User: The target is PqqA binding protein from Gammaproteobacteria: MNTESIPALSPLFRFQWEEAQQCHVVLYPEGMVKLSPSAGEIMKQVNGEANVATIIQTLSELFDGADVGDDVMAFIKEAEGNGWIQLK

The starting nanobody, numbered sequentially, is: EVQLVESGGGLVQAGGSLRLSCAASGFTVSKSLVGWYRQAPGKQRVVVASIDHGGSTDYSNSVKGRFTISRDNAKNTVYLQMNSLKPEDTAVYYCAKINIFAEGYDESAVLYWGQGTQVTVSS

Backbone model:
Amino acid sequence: MNTESIPALSPLFRFQWEEAQQCHVVLYPEGMVKLSPSAGEIMKQVNGEANVATIIQTLSELFDGADVGDDVMAFIKEAEGNGWIQLK
Amino acid sequence: EVQLVESGGGLVQAGGSLRLSCAASGFTVSKSLVGWYRQAPGKQRVVVASIDHGGSTDYSNSVKGRFTISRDNAKNTVYLQMNSLKPEDTAVYYCAKINIFAEGYDESAVLYWGQGTQVTVSS
Repeated sequence: MNTESIPALSPLFRFQWEEAQQCHVVLYPEGMVKLSPSAGEIMKQVNGEANVATIIQTLSELFDGADVGDDVMAFIKEAEGNGWIQLK
Repeated sequence: EVQLVESGGGLVQAGGSLRLSCAASGFTVSKSLVGWYRQAPGKQRVVVASIDHGGSTDYSNSVKGRFTISRDNAKNTVYLQMNSLKPEDTAVYYCAKINIFAEGYDESAVLYWGQGTQVTVSS
């Protein structure tokens, strides 16, 4: 994957805030994955419109200038491998 | 190219102290989540301490009160001060850049590993 790829949630998967768990979750037909606060912040940026480069810039700004490029790339690769997201 | 180079390991008597250093290049320590892991013979690498971009630290229960992680941003270097060492602290110690978005601190959370430095605590 390159930084021009555009991640989007896979079909039948949902990303939402779960009030009972007080965290973001990824829901799919067979279950639920609870996300850390940081993972939730990345998934908020996954909207089928922003490319990875834009997501990295946005998250660096949100995390007080933290160097998050490799972190975001690794998360997106894992999320794609788990089937949560697809890249275009 | 990201590199992490550990130094400061060696042989020490139980109750003694060592200070490990991790010189980093290819990324900025003060903007990253960096930690120390250790691997005892026959075991997985497990986290012992971490420091995040805001300077917040975390420790495993087995080292709390004895080990201190710190950094020198001007030198781009992370340290582990190890006091009151016990034979069970004997391990190869690794410096690691940890993915701040990963769940937990297991080995899969690590983006880059150093080569490791041996610490041996004799009784």

Model: All structures and binding effects here are predicted; none of these binders has been made or tested.

User: True or false: mutating the binder's asparagine 99 to phenylalanine, phenylalanine 101 to threonine and glutamate 103 to aspartate strengthens binding.

Model: False; predicted binding gets weaker. In the starting CDR3 loop, Asn99 hydrogen-bonds to the backbone of target Asp71, Phe101 fills a largely hydrophobic patch, and Glu103 grazes target Ser36. The variant has no reliable pose, and no single mutation can be blamed.

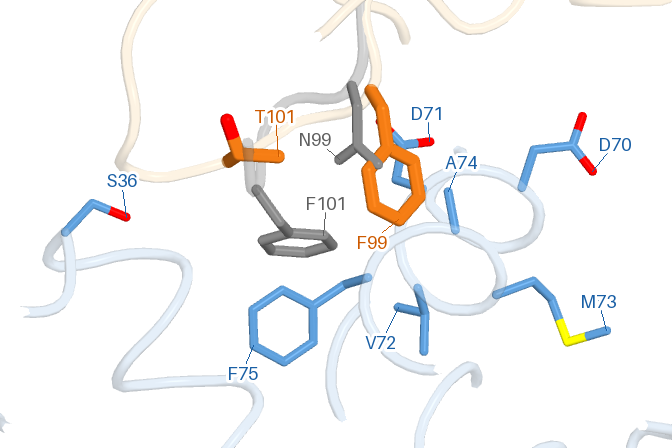
Binder phenylalanine 101 to threonine and asparagine 99 to phenylalanine, with old side chains gray, new ones orange and target residues, including Asp71 and Phe75, blue. In every panel, a dashed line is a polar contact in that particular model; the text counts only contacts that most of the models share.

User: Should phenylalanine 101 to threonine alone go into affinity maturation?

Model: No; it is predicted to undermine binding. Phe101 rests against target Ser38, Ile42, Phe63, Val68, Asp71 and Val72. Small, polar threonine probably cannot cover that surface, and no convincing complex emerges.

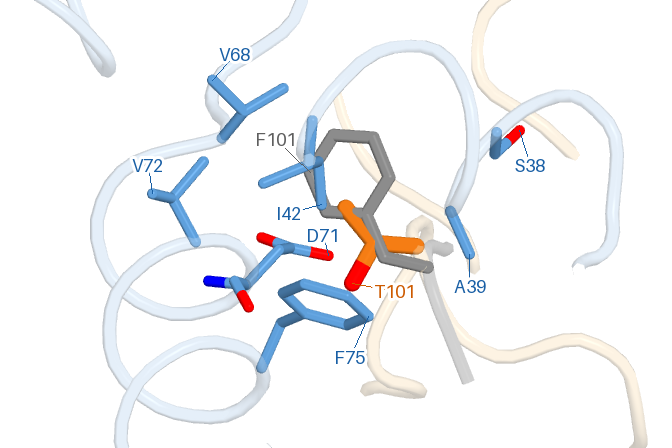
Binder phenylalanine 101 to threonine, near target Ile42, Val68 and Val72.

User: How would binding shift with phenylalanine 101 to valine?

Model: It would be expected to weaken, and the binder's placement becomes uncertain. Valine is nonpolar but short, suggesting that this patch needs reach as well as hydrophobicity.

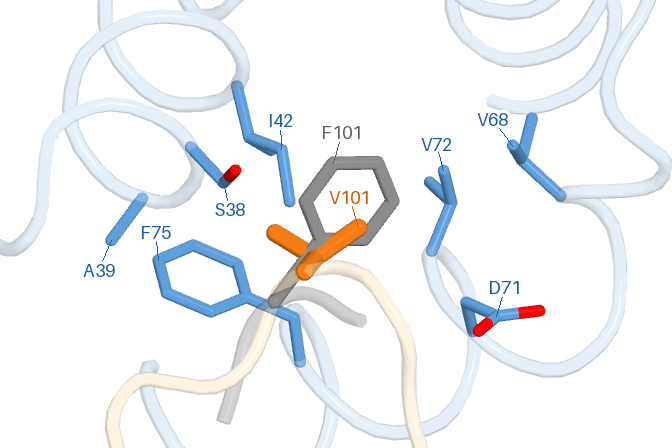
Binder phenylalanine 101 to valine, near target Ile42, Val68 and Val72.

User: Would a variant with serine 32 to tyrosine, isoleucine 100 to valine and leucine 111 to asparagine outcompete the current lead?

Model: No, it is predicted to lose. Ser32 in CDR1 brushes target Asp67, Ile100 contacts target Asp71, and Leu111 in CDR3 lies against target Asp70 and Asp71. Packing may suffer, but no dependable pose confirms that.

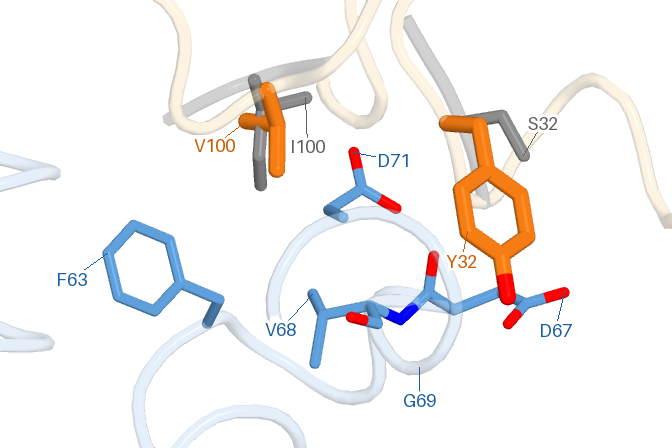
Binder isoleucine 100 to valine and serine 32 to tyrosine, near target Asp67 and Asp71.

User: How would you characterise the impact of lysine 97 to glycine on the bound state?

Model: The modelled bound state is destabilised, so the starting design remains the current lead. Lys97 in CDR3 forms a salt bridge with target Asp70. Glycine removes the charge and adds flexibility, either of which could explain the unresolved pose.

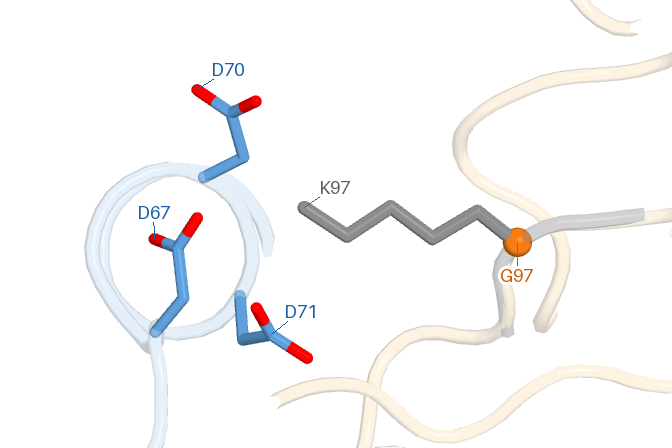
Binder lysine 97 to glycine, near target Asp67, Asp70 and Asp71.

User: How does isoleucine 100 to leucine affect the thermodynamic favourability of binding?

Model: It goes up in the prediction, making this the current lead. Leu100 keeps the backbone hydrogen bond to target Asp71 but shifts its packing from that aspartate to target Phe63. Binder Phe101 also reaches target Leu59. Branching farther from the backbone plausibly lets leucine meet a more suitable, nonpolar partner.

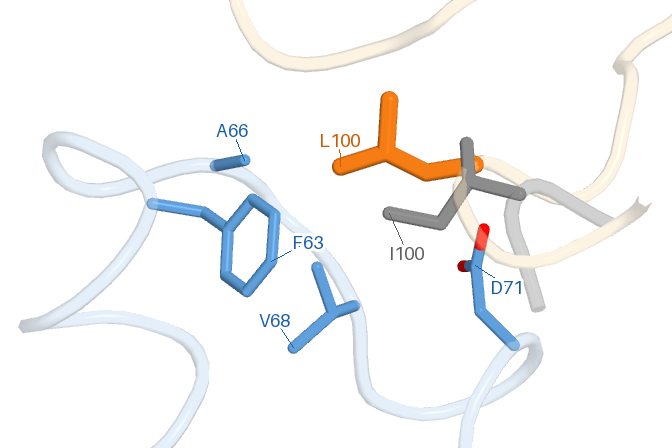
Binder isoleucine 100 to leucine, near target Phe63 and Asp71.

User: True or false: alanine 102 to proline strengthens binding.

Model: False; computed binding gets weaker. Ala102 has no lasting contact, while proline skims target Pro37. Binder Glu103 gains a hydrogen bond to target Ser38, but binder Leu100 trades target Phe63 for Ala66, Phe101 loses target Leu59, and Lys31 loses target Ala66. Proline may bend CDR3 away from its better hydrophobic fit.

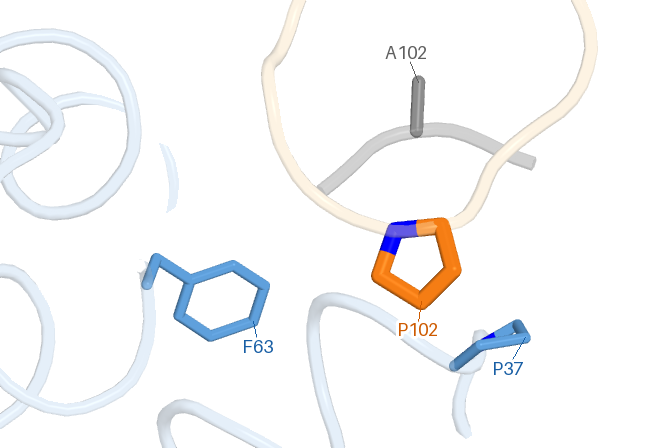
Binder alanine 102 to proline, near target Pro37 and Phe63.

User: Should histidine 53 to alanine, lysine 97 to asparagine and asparagine 99 to lysine go into affinity maturation?

Model: No; they are predicted to undermine binding severely. His53 in CDR2 and Asn99 hydrogen-bond to the target backbone at Phe63 and Asp71, respectively, while Lys97 makes only glancing contacts in the current lead. Losing those bonds may matter, but the variant cannot be placed reliably.

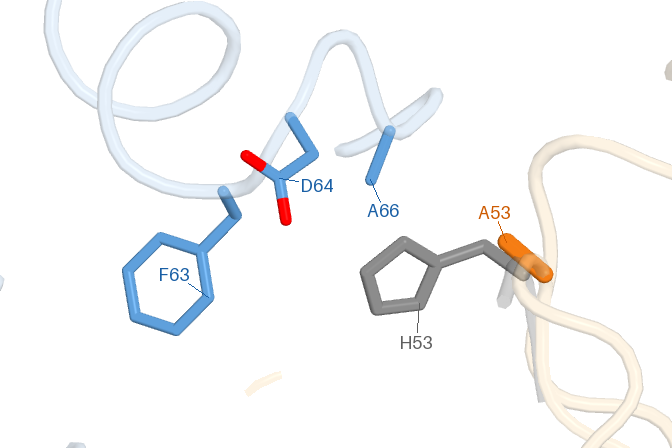
Binder histidine 53 to alanine, near target Phe63 and Ala66.

User: How would binding shift if the binder took on leucine 111 to threonine?

Model: Predicted binding would weaken sharply. Leu111 lies against target Asp70 and Asp71, whereas threonine yields no trustworthy pose. Even beside charged residues, a larger nonpolar side chain seems useful, perhaps also for supporting the loop.

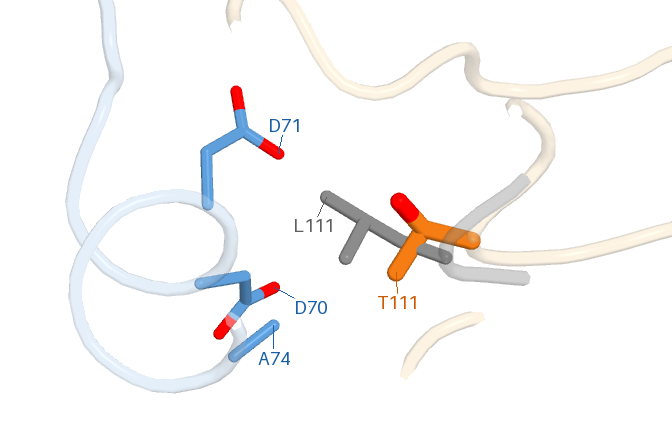
Binder leucine 111 to threonine, near target Asp70, Asp71 and Ala74.

User: Would a variant with leucine 100 to arginine, phenylalanine 101 to proline and leucine 111 to tryptophan outcompete the current lead?

Model: No, it is expected to lose badly. This round replaces both side chains that meet target Phe63 from CDR3 and adds bulk beside target Asp70. No clear pose results; charge, backbone restriction and crowding could each contribute.

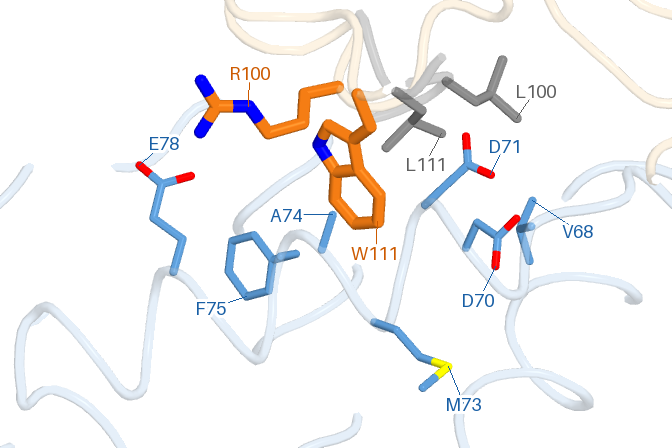
Binder leucine 111 to tryptophan and leucine 100 to arginine, near target Asp70, Asp71 and Phe75.

User: What is the impact on the bound state of leucine 100 to tyrosine, phenylalanine 101 to methionine and glutamate 103 to aspartate?

Model: The modelled complex is greatly destabilised. Leu100 and Phe101 share target Phe63, and Glu103 leans on target Ser36. Reshaping them together may spoil the fit, though the new contacts are too uncertain to tell.

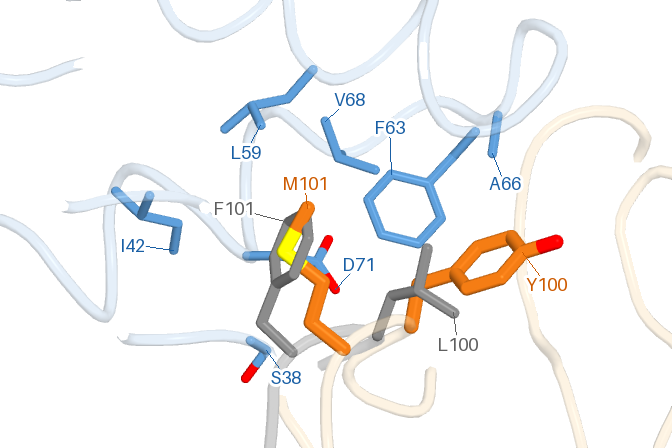
Binder phenylalanine 101 to methionine and leucine 100 to tyrosine, near target Ile42, Leu59 and Phe63.

User: How is the favourability of binding affected by serine 32 to threonine, phenylalanine 101 to methionine and tyrosine 112 to leucine?

Model: It is predicted to go down. Thr32 grazes target Asp67 as serine does. Met101 covers much of the hydrophobic patch but misses target Leu59 and Val72, and Leu112 in CDR3 loses tyrosine's hydrogen bond and packing with target Asp70. Binder Lys31 and Leu111 also shed contacts, so the cost may be shared.

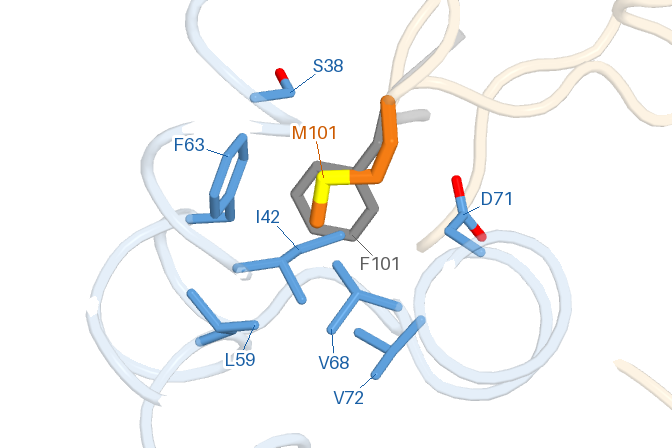
Binder phenylalanine 101 to methionine, near target Ile42, Leu59 and Val72.

User: True or false: combining leucine 33 to valine, serine 56 to isoleucine and leucine 100 to isoleucine strengthens binding.

Model: False; predicted binding gets much weaker, with no settled pose. Restoring Ile100 may forfeit packing against target Phe63. Leu33 in CDR1 and Ser56 in CDR2 make no consistent target contacts, so any part they play is unexplained.

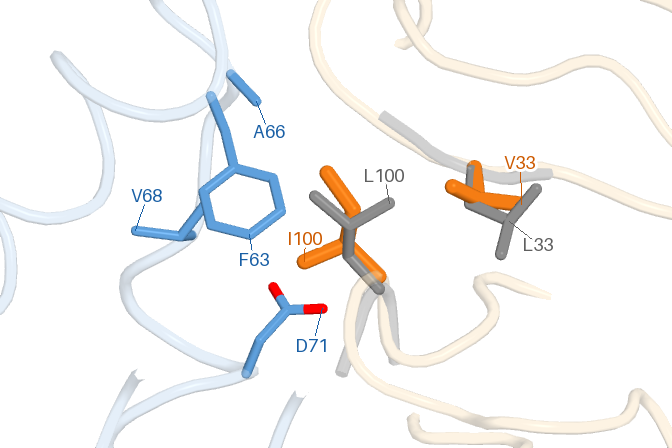
Binder leucine 100 to isoleucine and leucine 33 to valine, with target Phe63 and Asp71.

User: Should threonine 28 to asparagine, leucine 100 to valine and leucine 111 to lysine go into affinity maturation?

Model: No; they appear to undermine modelled binding heavily. Thr28 in CDR1 only brushes target Asp67, so losing the leucines' packing seems the likelier cause. Lysine might look suited to target Asp70 and Asp71, but this combination gives no credible pose.

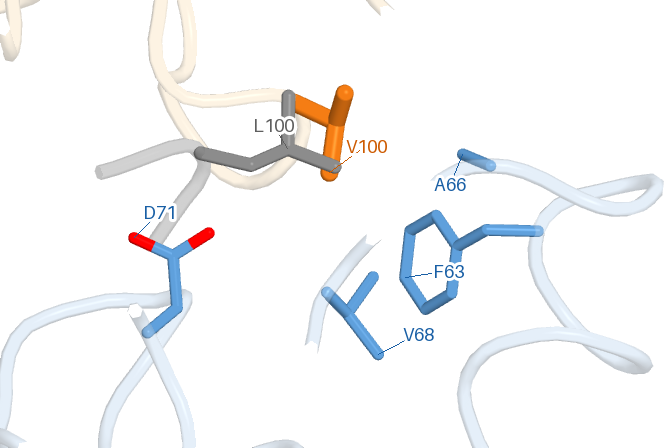
Binder leucine 100 to valine, near target Phe63 and Asp71.

User: How would binding shift with lysine 31 to histidine, histidine 53 to isoleucine and glutamate 103 to valine?

Model: It is predicted to strengthen greatly, and this variant becomes the current lead. His31 in CDR1 keeps target Ala66 but gives up packing and a backbone hydrogen bond with target Asp67. Ile53 packs against target Phe63, replacing histidine's hydrogen bond to that residue's backbone and its contact with target Ala66. Val103 meets target Trp84 instead of Ser36.

Binder Leu100 also gains a backbone hydrogen bond to target Ser38, and Phe101 reaches target Phe75. Nonpolar contact with aromatic rings plausibly outweighs the lost bonds, though this round cannot credit any one mutation.

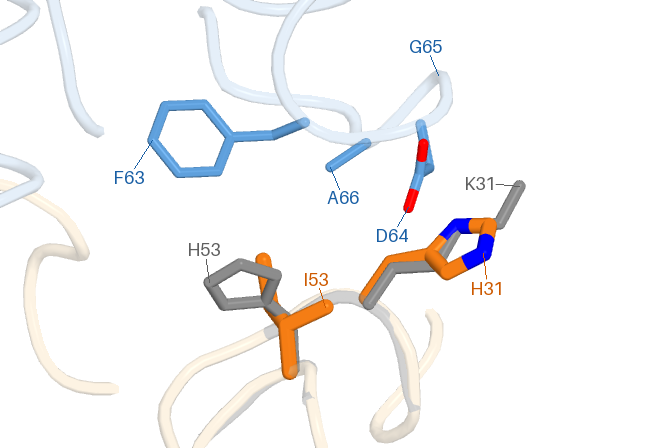
Binder lysine 31 to histidine and histidine 53 to isoleucine, near target Phe63 and Ala66.

User: Would the leucine 100 to proline variant outcompete the current lead?

Model: No, it is predicted to lose by a wide margin. Leu100 nestles against target Ser38 and Phe63, and its backbone hydrogen-bonds to target Ser38 and Asp71. Proline lacks both an amide hydrogen and leucine's reach, which may explain why no firm pose appears.

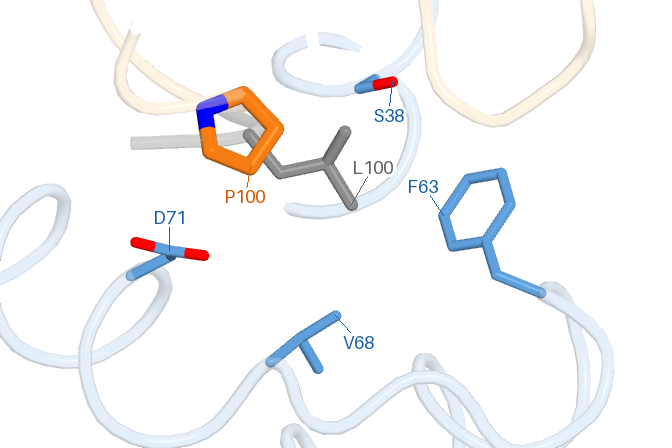
Binder leucine 100 to proline, near target Ser38, Phe63 and Asp71.

User: Which design is best overall?

Model: The one carrying lysine 31 to histidine, histidine 53 to isoleucine, isoleucine 100 to leucine and glutamate 103 to valine. Its interface is confidently modelled, and its predicted binding far exceeds the starting design's.

Its sequence is: EVQLVESGGGLVQAGGSLRLSCAASGFTVSHSLVGWYRQAPGKQRVVVASIDIGGSTDYSNSVKGRFTISRDNAKNTVYLQMNSLKPEDTAVYYCAKINLFAVGYDESAVLYWGQGTQVTVSS

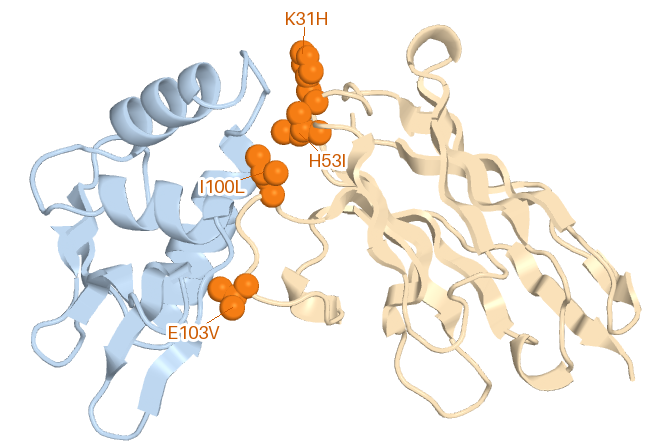
The whole final complex, with the target pale blue, the binder pale orange and the mutated side chains as orange spheres.

User: What does this target want from a binder?

Model: The predictions favour an aromatic anchor, binder Phe101, in the patch formed by target Ile42, Leu59, Phe63, Val68, Val72 and Phe75. Beside it they favour Leu100, with a backbone free to hydrogen-bond. Nonpolar Ile53 and Val103, favoured as a set with His31, extend the packing to target Phe63 and Trp84.

Around target Asp70 and Asp71, the favoured binder keeps Lys97 for charge pairing, Asn99 and Tyr112 for hydrogen bonds, and Leu111 for packing. The predictions argue against small side chains at binder position 101, glycine at 97, threonine at 111, and proline at 100 or 102.